Seventeen rounds of redesign of a nanobody against a bacterial response regulator domain

Some protein surfaces are greasy and some are charged. The site in this story is both at once, and that is its chemical problem. The target is a response regulatory domain-containing protein from Alphaproteobacteria. On the face used here, Trp97, Val101, Ile104 and Leu113 offer apolar surface, while Lys105, Lys123, Lys124, Arg87 and Arg131 surround it with positive charge. A binder has to fill the first without offending the second.

Everything below, structures and outcomes alike, is the output of a structure prediction model, and no experiment has checked it.

The target sequence is: MQIGVERSKAVDQRRVFVVDDDEITRAALQFMLHDKIETHELATPEEAFAGGVDGLKPHVALLGASFLKLKGPTLIGEFAAHFPDVRILIVCDKHDWPTAVEGIKAGAQGALLKPLTLEAVRKKVDTILRRCGAPPIVQRSVRK

The binder is a nanobody, numbered straight along its chain, and the starting design is: EVQLVESGGGLVQAGGSLRLSCVASGITLDDDLMAWYRQPPGNERDWVATIFDGLPSYADSVKGRFTVSRDNAKNTLYLQMNSLEPEDTATYYCWDGPSRIWGQGTLVTVSS

Backbone model:
């Protein structure tokens, strides 16, 4: 007896898709977020577009810069077409920053710069969610 | 509700300078993505500059003349524009990446 109740019972339907061809980066991001927000790993954009995780739609997509280098900045528009409400953060190192800028010009909402840290990743995702009107995943504990 | 309000535009002679300000409300600015765009009369909106985690990026047409900066204590994004040319005439817009919100724009006119 299969029960998909955990997804249908969630009052918070926020989701993060981690779309990166680097298994280590993908796993690290999933690990940093999984206990705070529903997070799914996808190896390619095509996997996400093909209904990847049971037709679920992300609020935030963490997109590896390698895909922008391969497919060009029009990939950002493809994500928006498949997921009209998605916010895109480009995952890159400093060497790929020019590629990330092209993605930003095409409509991405920010970036995650390597090396990745748990607090930085959660903060960037939280900022995106907060400004979309969604509840924060992490309470900010800066001064009182 | 996120709001962005630009100011500092005006009429300036070629070779002159202006500093544009974009004051944010409804958010507290930090190191997240913000940008300046401009729309020349009768043309489409063009990217000018981006700032993210202290890393600025510029369109080739403004490199060396324009400087984007952010003062989080004043909740304000700046665009310092030096060596202005008539081709810089446009309405300048502030943009916040995470919220996708635009400001209302501030007009810069550069006379020859």
């Amino acid at each position: 007896m299969q029960i998909g109740v955990e997804r249908s019972k969630a009052v918070d339907q926020r989701r993060v898709f981690v779309v990166d061809d680097d298994e280590i980066t993908r796993a690290a991001l999933q690990f940093m977020l999984h206990d705070k927000i529903e997070t799914h790993e996808l190896a390619t954009p095509e996997e996400a577009f093909a209904g990847g995780v049971d037709g679920l739609k992300p609020h935030v997509a963490l997109l590896g810069a390698s895909f922008l280098k391969l497919k060009g900045p029009t990939l950002i528009g493809e994500f928006a077409a498949h997921f009209p409400d998605v916010r895109i953060l480009i995952v890159c190192d400093k060497h790929d920053w020019p590629t990330a800028v092209e993605g930003i010009k095409a409509g991405a909402q920010g970036a995650l710069l390597k090396p990745l840290t748990l607090e930085a990743v959660r903060k960037k995702v939280d900022t995106i969610l907060r400004r979309c009107g969604a509840p924060p995943i992490v309470q900010r504990s800066v001064r009182k | 509700e996120v709001q962005l309000v630009e100011s500092g535009g005006g009429l300036v002679q070629a070779g002159g300078s202006l500093r544009l300000s974009c004051v944010a409300s409804g958010i507290t600015l930090d190191d997240d993505l913000m940008a300046w765009y401009r729309q020349p009369p009768g043309n489409e909106r063009d990217w000018v500059a981006t700032i993210f985690d202290g890393l600025p990026s510029y369109a080739d047409s403004v490199k060396g003349r324009f400087t984007v900066s952010r003062d989080n204590a004043k909740n304000t994004l700046y665009l310092q524009m030096n060596s202005l040319e008539p081709e810089d005439t446009a309405t300048y817009y502030c943009w916040d990446g995470p919220s996708r919100i635009w400001g209302q724009g501030t007009l810069v006119t550069v006379s020859s």

In the starting model, three binder aspartates face the target's positive charges: Asp30 pairs with Lys123, Asp32 with Lys124, and Asp96 with Arg131. Phe52 and Leu33 cover apolar surface. Each round below applies its substitutions to the current lead, which changes only when a variant is predicted to beat it.

Round 1 makes T28D in CDR1, F52L in CDR2 and G97A in CDR3. Against the target, this variant is predicted to perform about on par with the starting design, which stays the lead. Phe52 lies against the target's Trp97, Ala111, Leu113 and Lys124; Leu52 keeps all but Lys124. Ala97 gains contact with Gln109, but Leu33 loses it, and Ser57 loses its hydrogen bond to Trp97. Residue 28 stays at the edge of Arg131. Leucine is still apolar, which may be why so little changes.

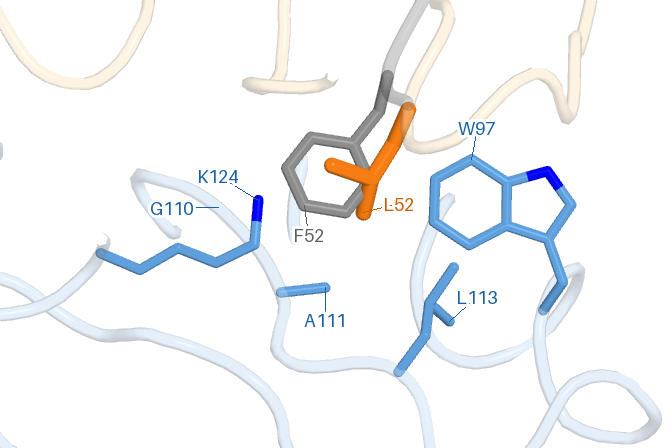
F52L, with the old side chain in gray, the new one in orange and the target's Trp97, Gly110, Ala111, Leu113 and Lys124 in blue. Throughout, dashed lines are the polar contacts of just the one model drawn; only those that persist from model to model count as bonds in the text.

Round 2 tries D30E in CDR1 with D53E and S57R in CDR2. The variant probably binds less strongly, by prediction, and is set aside. In the lead, Asp30 pairs with Lys123, Asp53 pairs with Lys124, and Ser57 hydrogen-bonds to Trp97 beside Val101. The model finds no clear placement for the three replacements. The glutamates keep their charge, so the likelier problem is a bulky, positive arginine where a small serine sat.

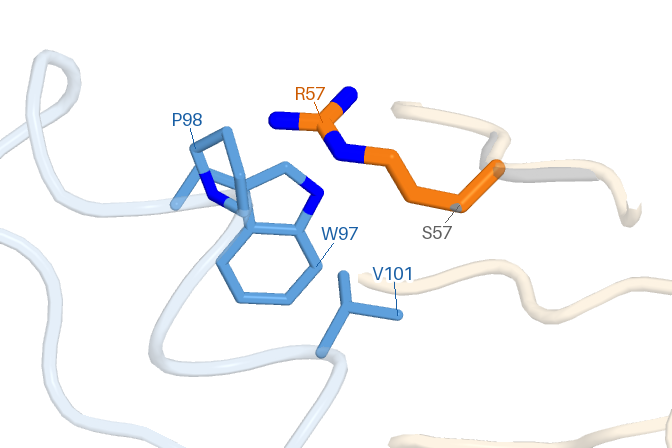
S57R, laid onto the earlier design's pose, with the target's Trp97, Pro98 and Val101.

Round 3 combines D30G in CDR1 with T50A, F52R and S57R in CDR2. The predicted binding call is a large loss, and the lead stands. Asp30's pairing with Lys123 goes, as does Phe52's apolar cover over Trp97 and Leu113, and none of the new residues is placed with confidence. Thr50 had only a marginal contact with Ile104. Two added arginines and one lost aspartate probably set positive charge against positive charge.

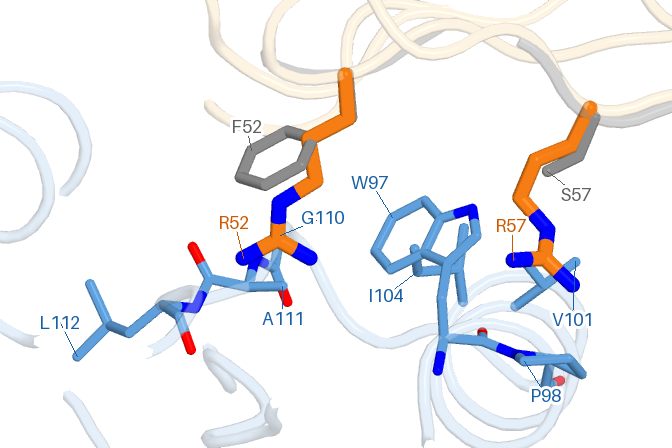
F52R and S57R, laid onto the earlier design's pose, with target residues including Trp97, Val101, Ile104 and Leu112.

Round 4 turns to CDR1 alone, with D31N and L33R. Scored by the model, the pair is strongly detrimental, so neither is kept. Leu33 rests on the target's Ile104, Gln109 and Gly110, while Asp31 only brushes Lys124. Arginine probably suits that apolar contact poorly, and the model cannot settle either new side chain.

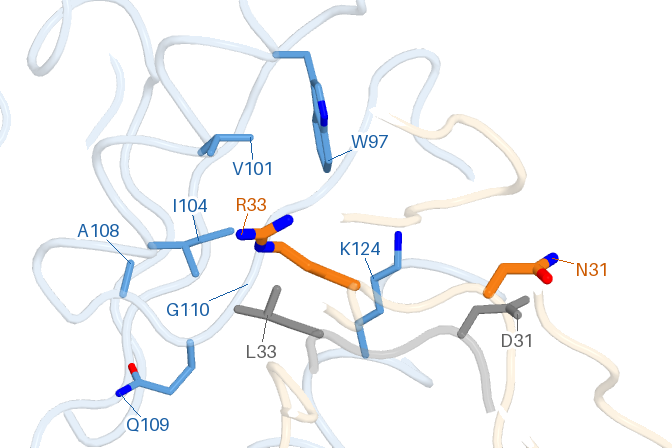
L33R and D31N, with target residues including Ile104, Gln109, Gly110 and Lys124.

Round 5 spreads out: L33I in CDR1, L55Q in CDR2, and D96Y and P98E in CDR3. Against the target, this variant is predicted to perform worse than the lead, which is unchanged. Asp96 had paired with Arg131, and Pro98 had covered Thr127, Ile128 and Arg131 while its backbone hydrogen-bonded to Arg87. None of the replacements gets a reliable position. Losing the acid at 96 is a plausible cause, though four changes at once leave it unproven.

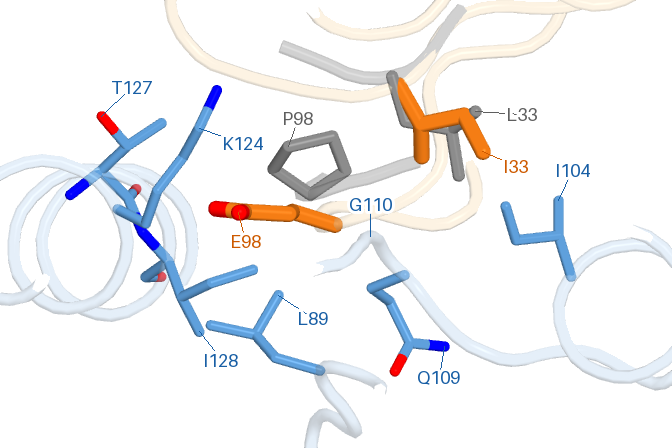
P98E and L33I, laid onto the earlier design's pose, with target residues including Ile104, Gln109, Thr127 and Ile128.

Round 6 stays in CDR2 with L55A and S57N. The variant probably binds less strongly, according to the model, and is dropped. Leu55 makes only slight contact with Trp97 and Leu113, whereas Ser57 has its hydrogen bond to Trp97 and its contact with Val101. Both new residues are left without a trustworthy pose. Alanine offers less apolar surface than leucine, but such light contacts explain the result only in part.

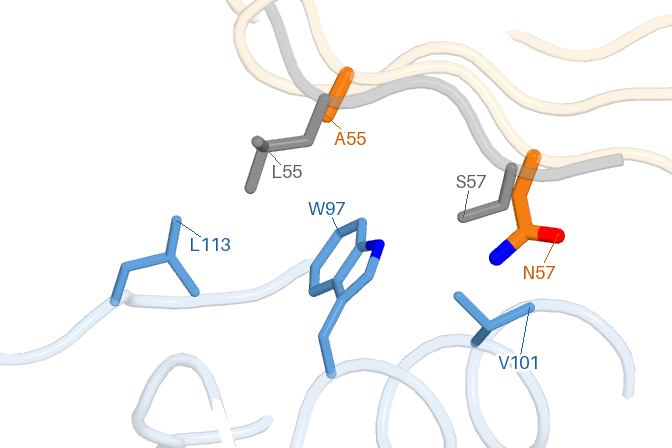
S57N and L55A, with the target's Trp97, Val101 and Leu113.

Round 7 makes F52N and S57T in CDR2 and G97S and R100L in CDR3. The predicted binding call is a loss, and the lead carries on. Phe52 gives up its broad apolar contact. Arg100 had hydrogen-bonded to the backbone of Val86 and lain against Gln109 and Arg87, despite sharing a charge with the latter. Leucine cannot make that side-chain hydrogen bond, and asparagine is a poor stand-in for an aromatic ring; either may contribute. The new contacts are not resolved.

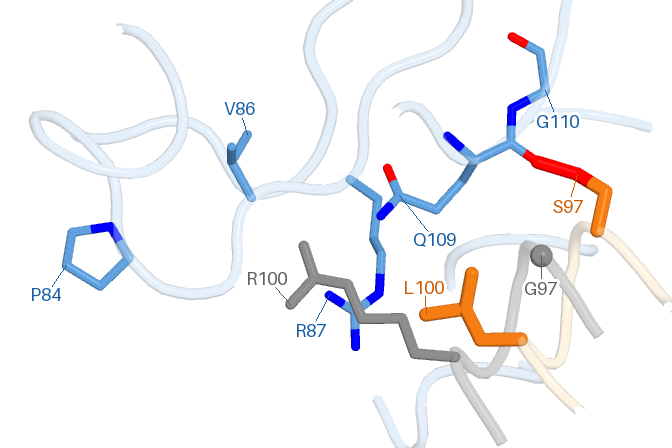
R100L and G97S, with target residues including Val86, Arg87 and Gln109.

Round 8 pairs T50S in CDR2 with G97Q and P98R in CDR3. Scored in the model, the combination is heavily detrimental, and the lead remains. Thr50 and Gly97 contribute little, touching Ile104 and Gln109 only lightly, but Pro98 sits on Ile128 and Arg131. An arginine there probably meets repulsion from Arg131. No new side chain is modelled with certainty.

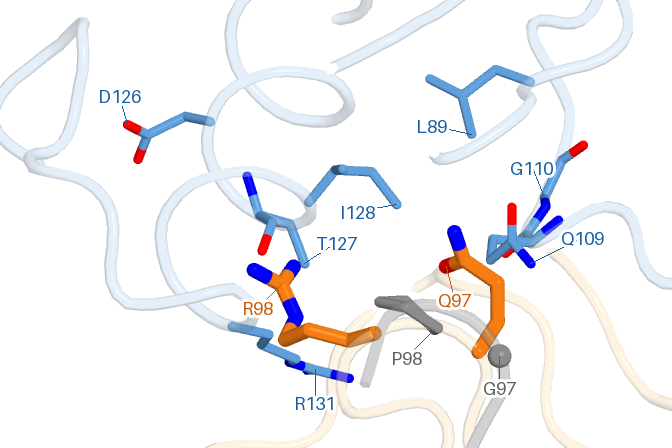
P98R and G97Q, laid onto the earlier design's pose, with target residues including Gln109, Thr127, Ile128 and Arg131.

Round 9 tests T28Q in CDR1, L55I in CDR2 and P98T in CDR3. Against the target, the variant is predicted to perform far worse than the lead, so nothing carries over. Thr28 and Leu55 are peripheral, while Pro98 has the fuller contact with Thr127, Ile128 and Arg131. Threonine is more polar than proline, which may suit Ile128 less well. The model gives no firm pose to confirm it.

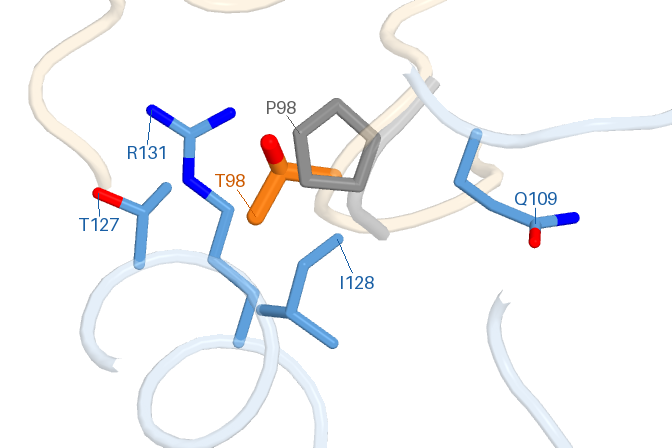
P98T, laid onto the earlier design's pose, with the target's Gln109, Thr127, Ile128 and Arg131.

Round 10 rewrites CDR1 with D30F, D32S and L33I, and adds S57K in CDR2. The variant probably binds much less strongly, by prediction, and the lead holds. Asp30 had paired with Lys123, and Asp32 with Lys124 while also hydrogen-bonding to Thr127. Removing two acids and adding a lysine likely goes against the charge of this site. Where the new residues settle is unclear.

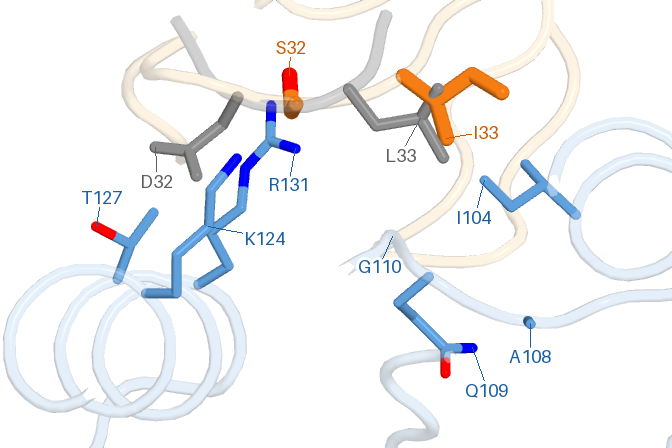
L33I and D32S, with target residues including Ile104, Lys124, Thr127 and Arg131.

Round 11 has D30Q and D31G in CDR1, and W95L and R100M in CDR3. The predicted binding call is a heavy loss, and all four are discarded. Two acids disappear again, including Asp30, the partner of Lys123. Arg100 also gives up its hydrogen bond to the Val86 backbone, while Trp95 had only grazed Ala108. Weaker charge pairing is the likeliest thread, but the substitutions cannot be separated and their poses are uncertain.

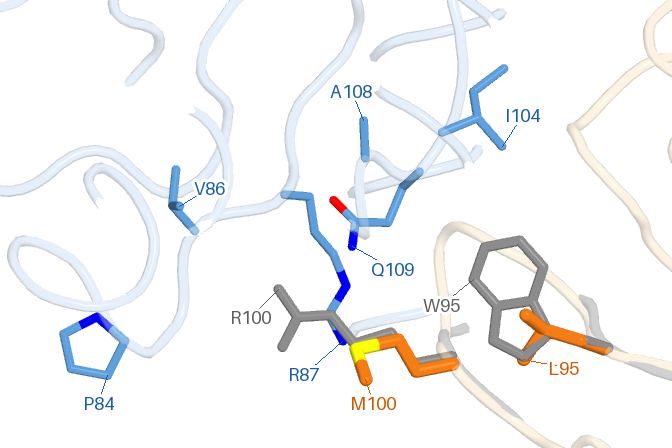
R100M and W95L, laid onto the earlier design's pose, with target residues including Val86, Arg87, Ile104 and Gln109.

Round 12 goes aromatic: D30Y, D32Y and L33W in CDR1, with S99W in CDR3. Scored by the model, this set is severely detrimental, and the lead stays put. The pairings of Asp30 with Lys123 and Asp32 with Lys124 are given up, and Ser99, which lies against Arg131, becomes far larger. Neutral rings probably do not replace the lost negative charge. None of the four is confidently placed.

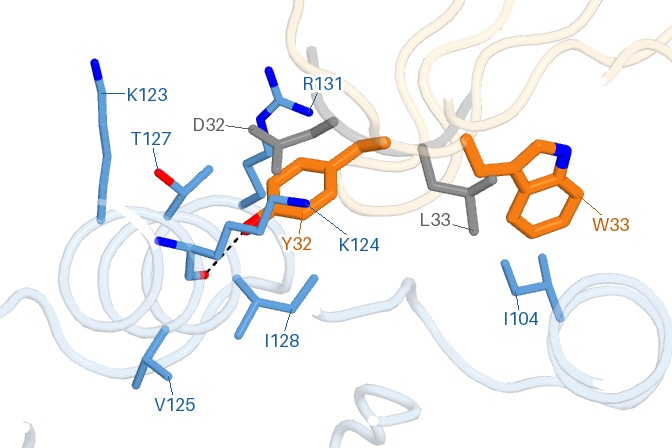
L33W and D32Y, with target residues including Ile104, Lys123, Lys124 and Arg131.

Round 13 makes I27P in CDR1, and W95Y and S99A in CDR3. Against the target, the variant is predicted to perform worse than the lead, and it is not adopted. Ile27 and Ser99 both rest on Arg131, and Trp95 touches Ala108 lightly. All three replacements are smaller, so reduced contact is a reasonable guess, though the model offers no dependable pose for them.

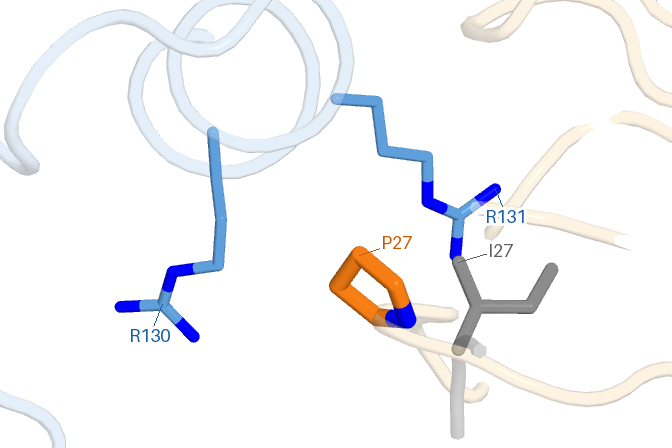
I27P, laid onto the earlier design's pose, with the target's Arg130 and Arg131.

Round 14 makes G54D and P56T, both in CDR2. The variant probably binds much more strongly, by prediction, and becomes the current lead. The contacts scarcely explain so large a gain. Neither Gly54 nor Pro56 had a steady target contact; Asp54 still has none, and Thr56 only skims Trp97. Nearby, Leu55 now rests on Leu113 and Trp95 on Ile104. Another negative charge near a positive surface may help, but that is an inference.

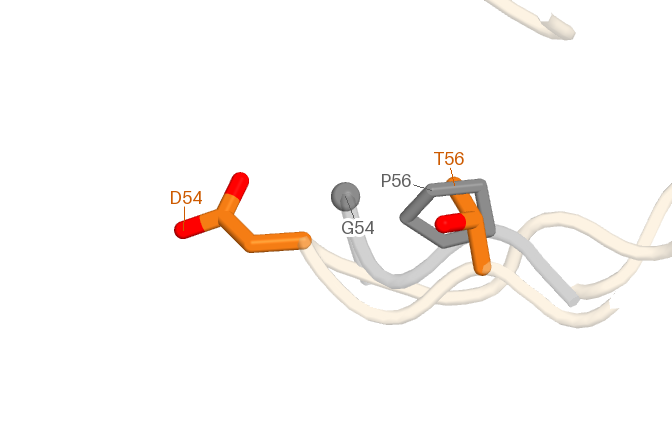
G54D and P56T, with no target residue close enough to be drawn.

Round 15 builds on that lead with T28P in CDR1 and F52D and S57A in CDR2. The predicted binding call is a gain, and all three are carried forward. Phe52's apolar contacts give way to an Asp52 that pairs with Lys124 and hydrogen-bonds to the Ala111 backbone. Asp32 switches its pairing from Lys124 to Arg131. Ala57 keeps Val101 but not the hydrogen bond to Trp97, and residue 28 keeps its backbone hydrogen bond to Arg131. The added acid beside Lys124 is a likely contributor.

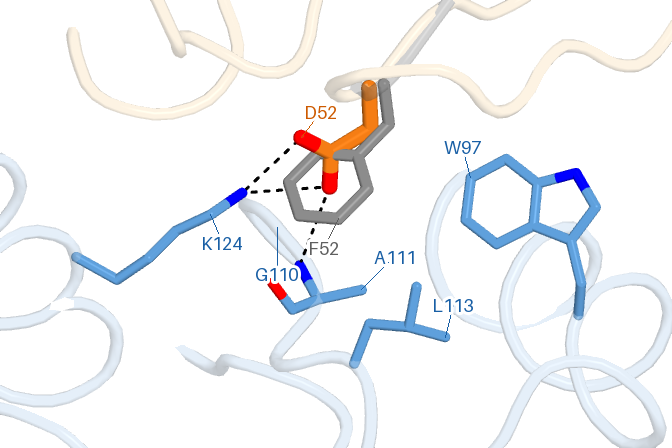
F52D, with the target's Trp97, Gly110, Ala111, Leu113 and Lys124.

Round 16 applies L33V in CDR1 and G97A, P98I and S99D in CDR3. Scored in the model, the set is beneficial, and it becomes the lead. Val33 keeps Ile104 but loses Gly110. Ala97 now meets Gln109, and Ile98 stays on Ile128 and Arg131 without the old backbone hydrogen bond to Arg87. Asp99 pairs with Arg131, as Asp96 does again. More negative charge around Arg131 probably helps, although Asp52 loses its hydrogen bond to Ala111.

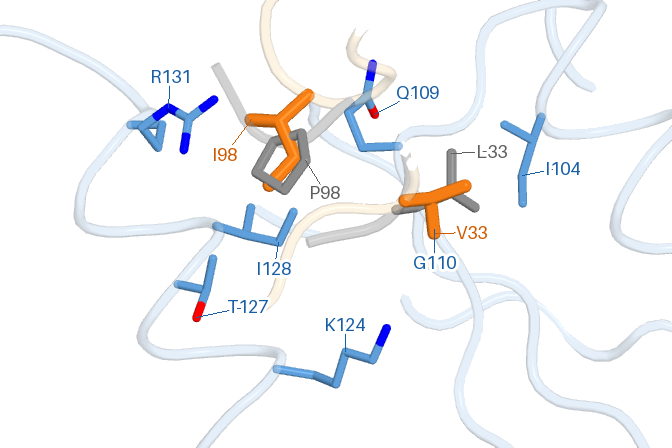
P98I and L33V, with target residues including Ile104, Gln109, Ile128 and Arg131.

Round 17 makes V33L in CDR1, D52L in CDR2 and I98L in CDR3. Against the target, this variant is predicted to perform far worse than the lead, so it is rejected. Leu33 regains Gly110, and Leu98 regains the backbone hydrogen bond to Arg87 and adds Gln109. Leu52 touches Trp97 and Ala111 but cannot pair with Lys124. That lost charge pairing is a plausible reason, yet the contacts alone do not account for so large a drop.

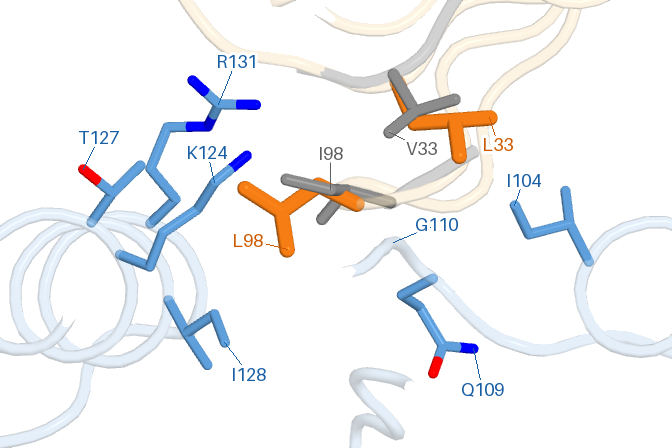
I98L and V33L, with target residues including Ile104, Gln109, Ile128 and Arg131.

The round 16 design is therefore the overall best, predicted to be far better than the start. It carries T28P, L33V, F52D, G54D, P56T, S57A, G97A, P98I and S99D. Its sequence is: EVQLVESGGGLVQAGGSLRLSCVASGIPLDDDVMAWYRQPPGNERDWVATIDDDLTAYADSVKGRFTVSRDNAKNTLYLQMNSLEPEDTATYYCWDAIDRIWGQGTLVTVSS

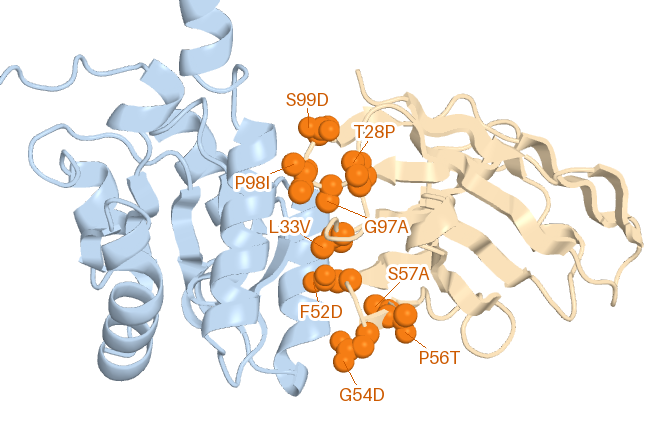
The whole final complex, with the target in pale blue, the binder in pale orange and the side chains that differ from the start as orange spheres.

What does this target want from a binder? The predictions favor negative charge facing its lysines and arginines. In the final model, Asp31 pairs with Lys123, Asp52 with Lys124, and Asp32, Asp96 and Asp99 with Arg131. Every variant that replaced an acid at 30, 31, 32, 52 or 96 with a neutral residue fared worse, though always alongside other changes.

Between those charges, the predictions favor modest apolar side chains: valine or leucine at 33 against Ile104, leucine at 55 against Trp97 and Leu113, and isoleucine at 98 against Ile128. Alanine is tolerated at 97, beside Gln109, and at 57. Trp47 on Val101 and Lys105, and Trp95 on Ile104, are worth keeping. So is Arg100, the useful exception to the charge rule, whose side chain hydrogen-bonds to the backbone of Ile104, Gly107 and Ala108.

What to avoid follows from the same chemistry: new positive charge at 33, 52, 57 or 98, polar replacements at 98, and large side chains at 97 or 99. Each of these appeared only in losing combinations, so they are cautions, not isolated effects. The benefit of G54D with P56T remains the least explained result, and a good reminder that visible contacts do not tell the whole story.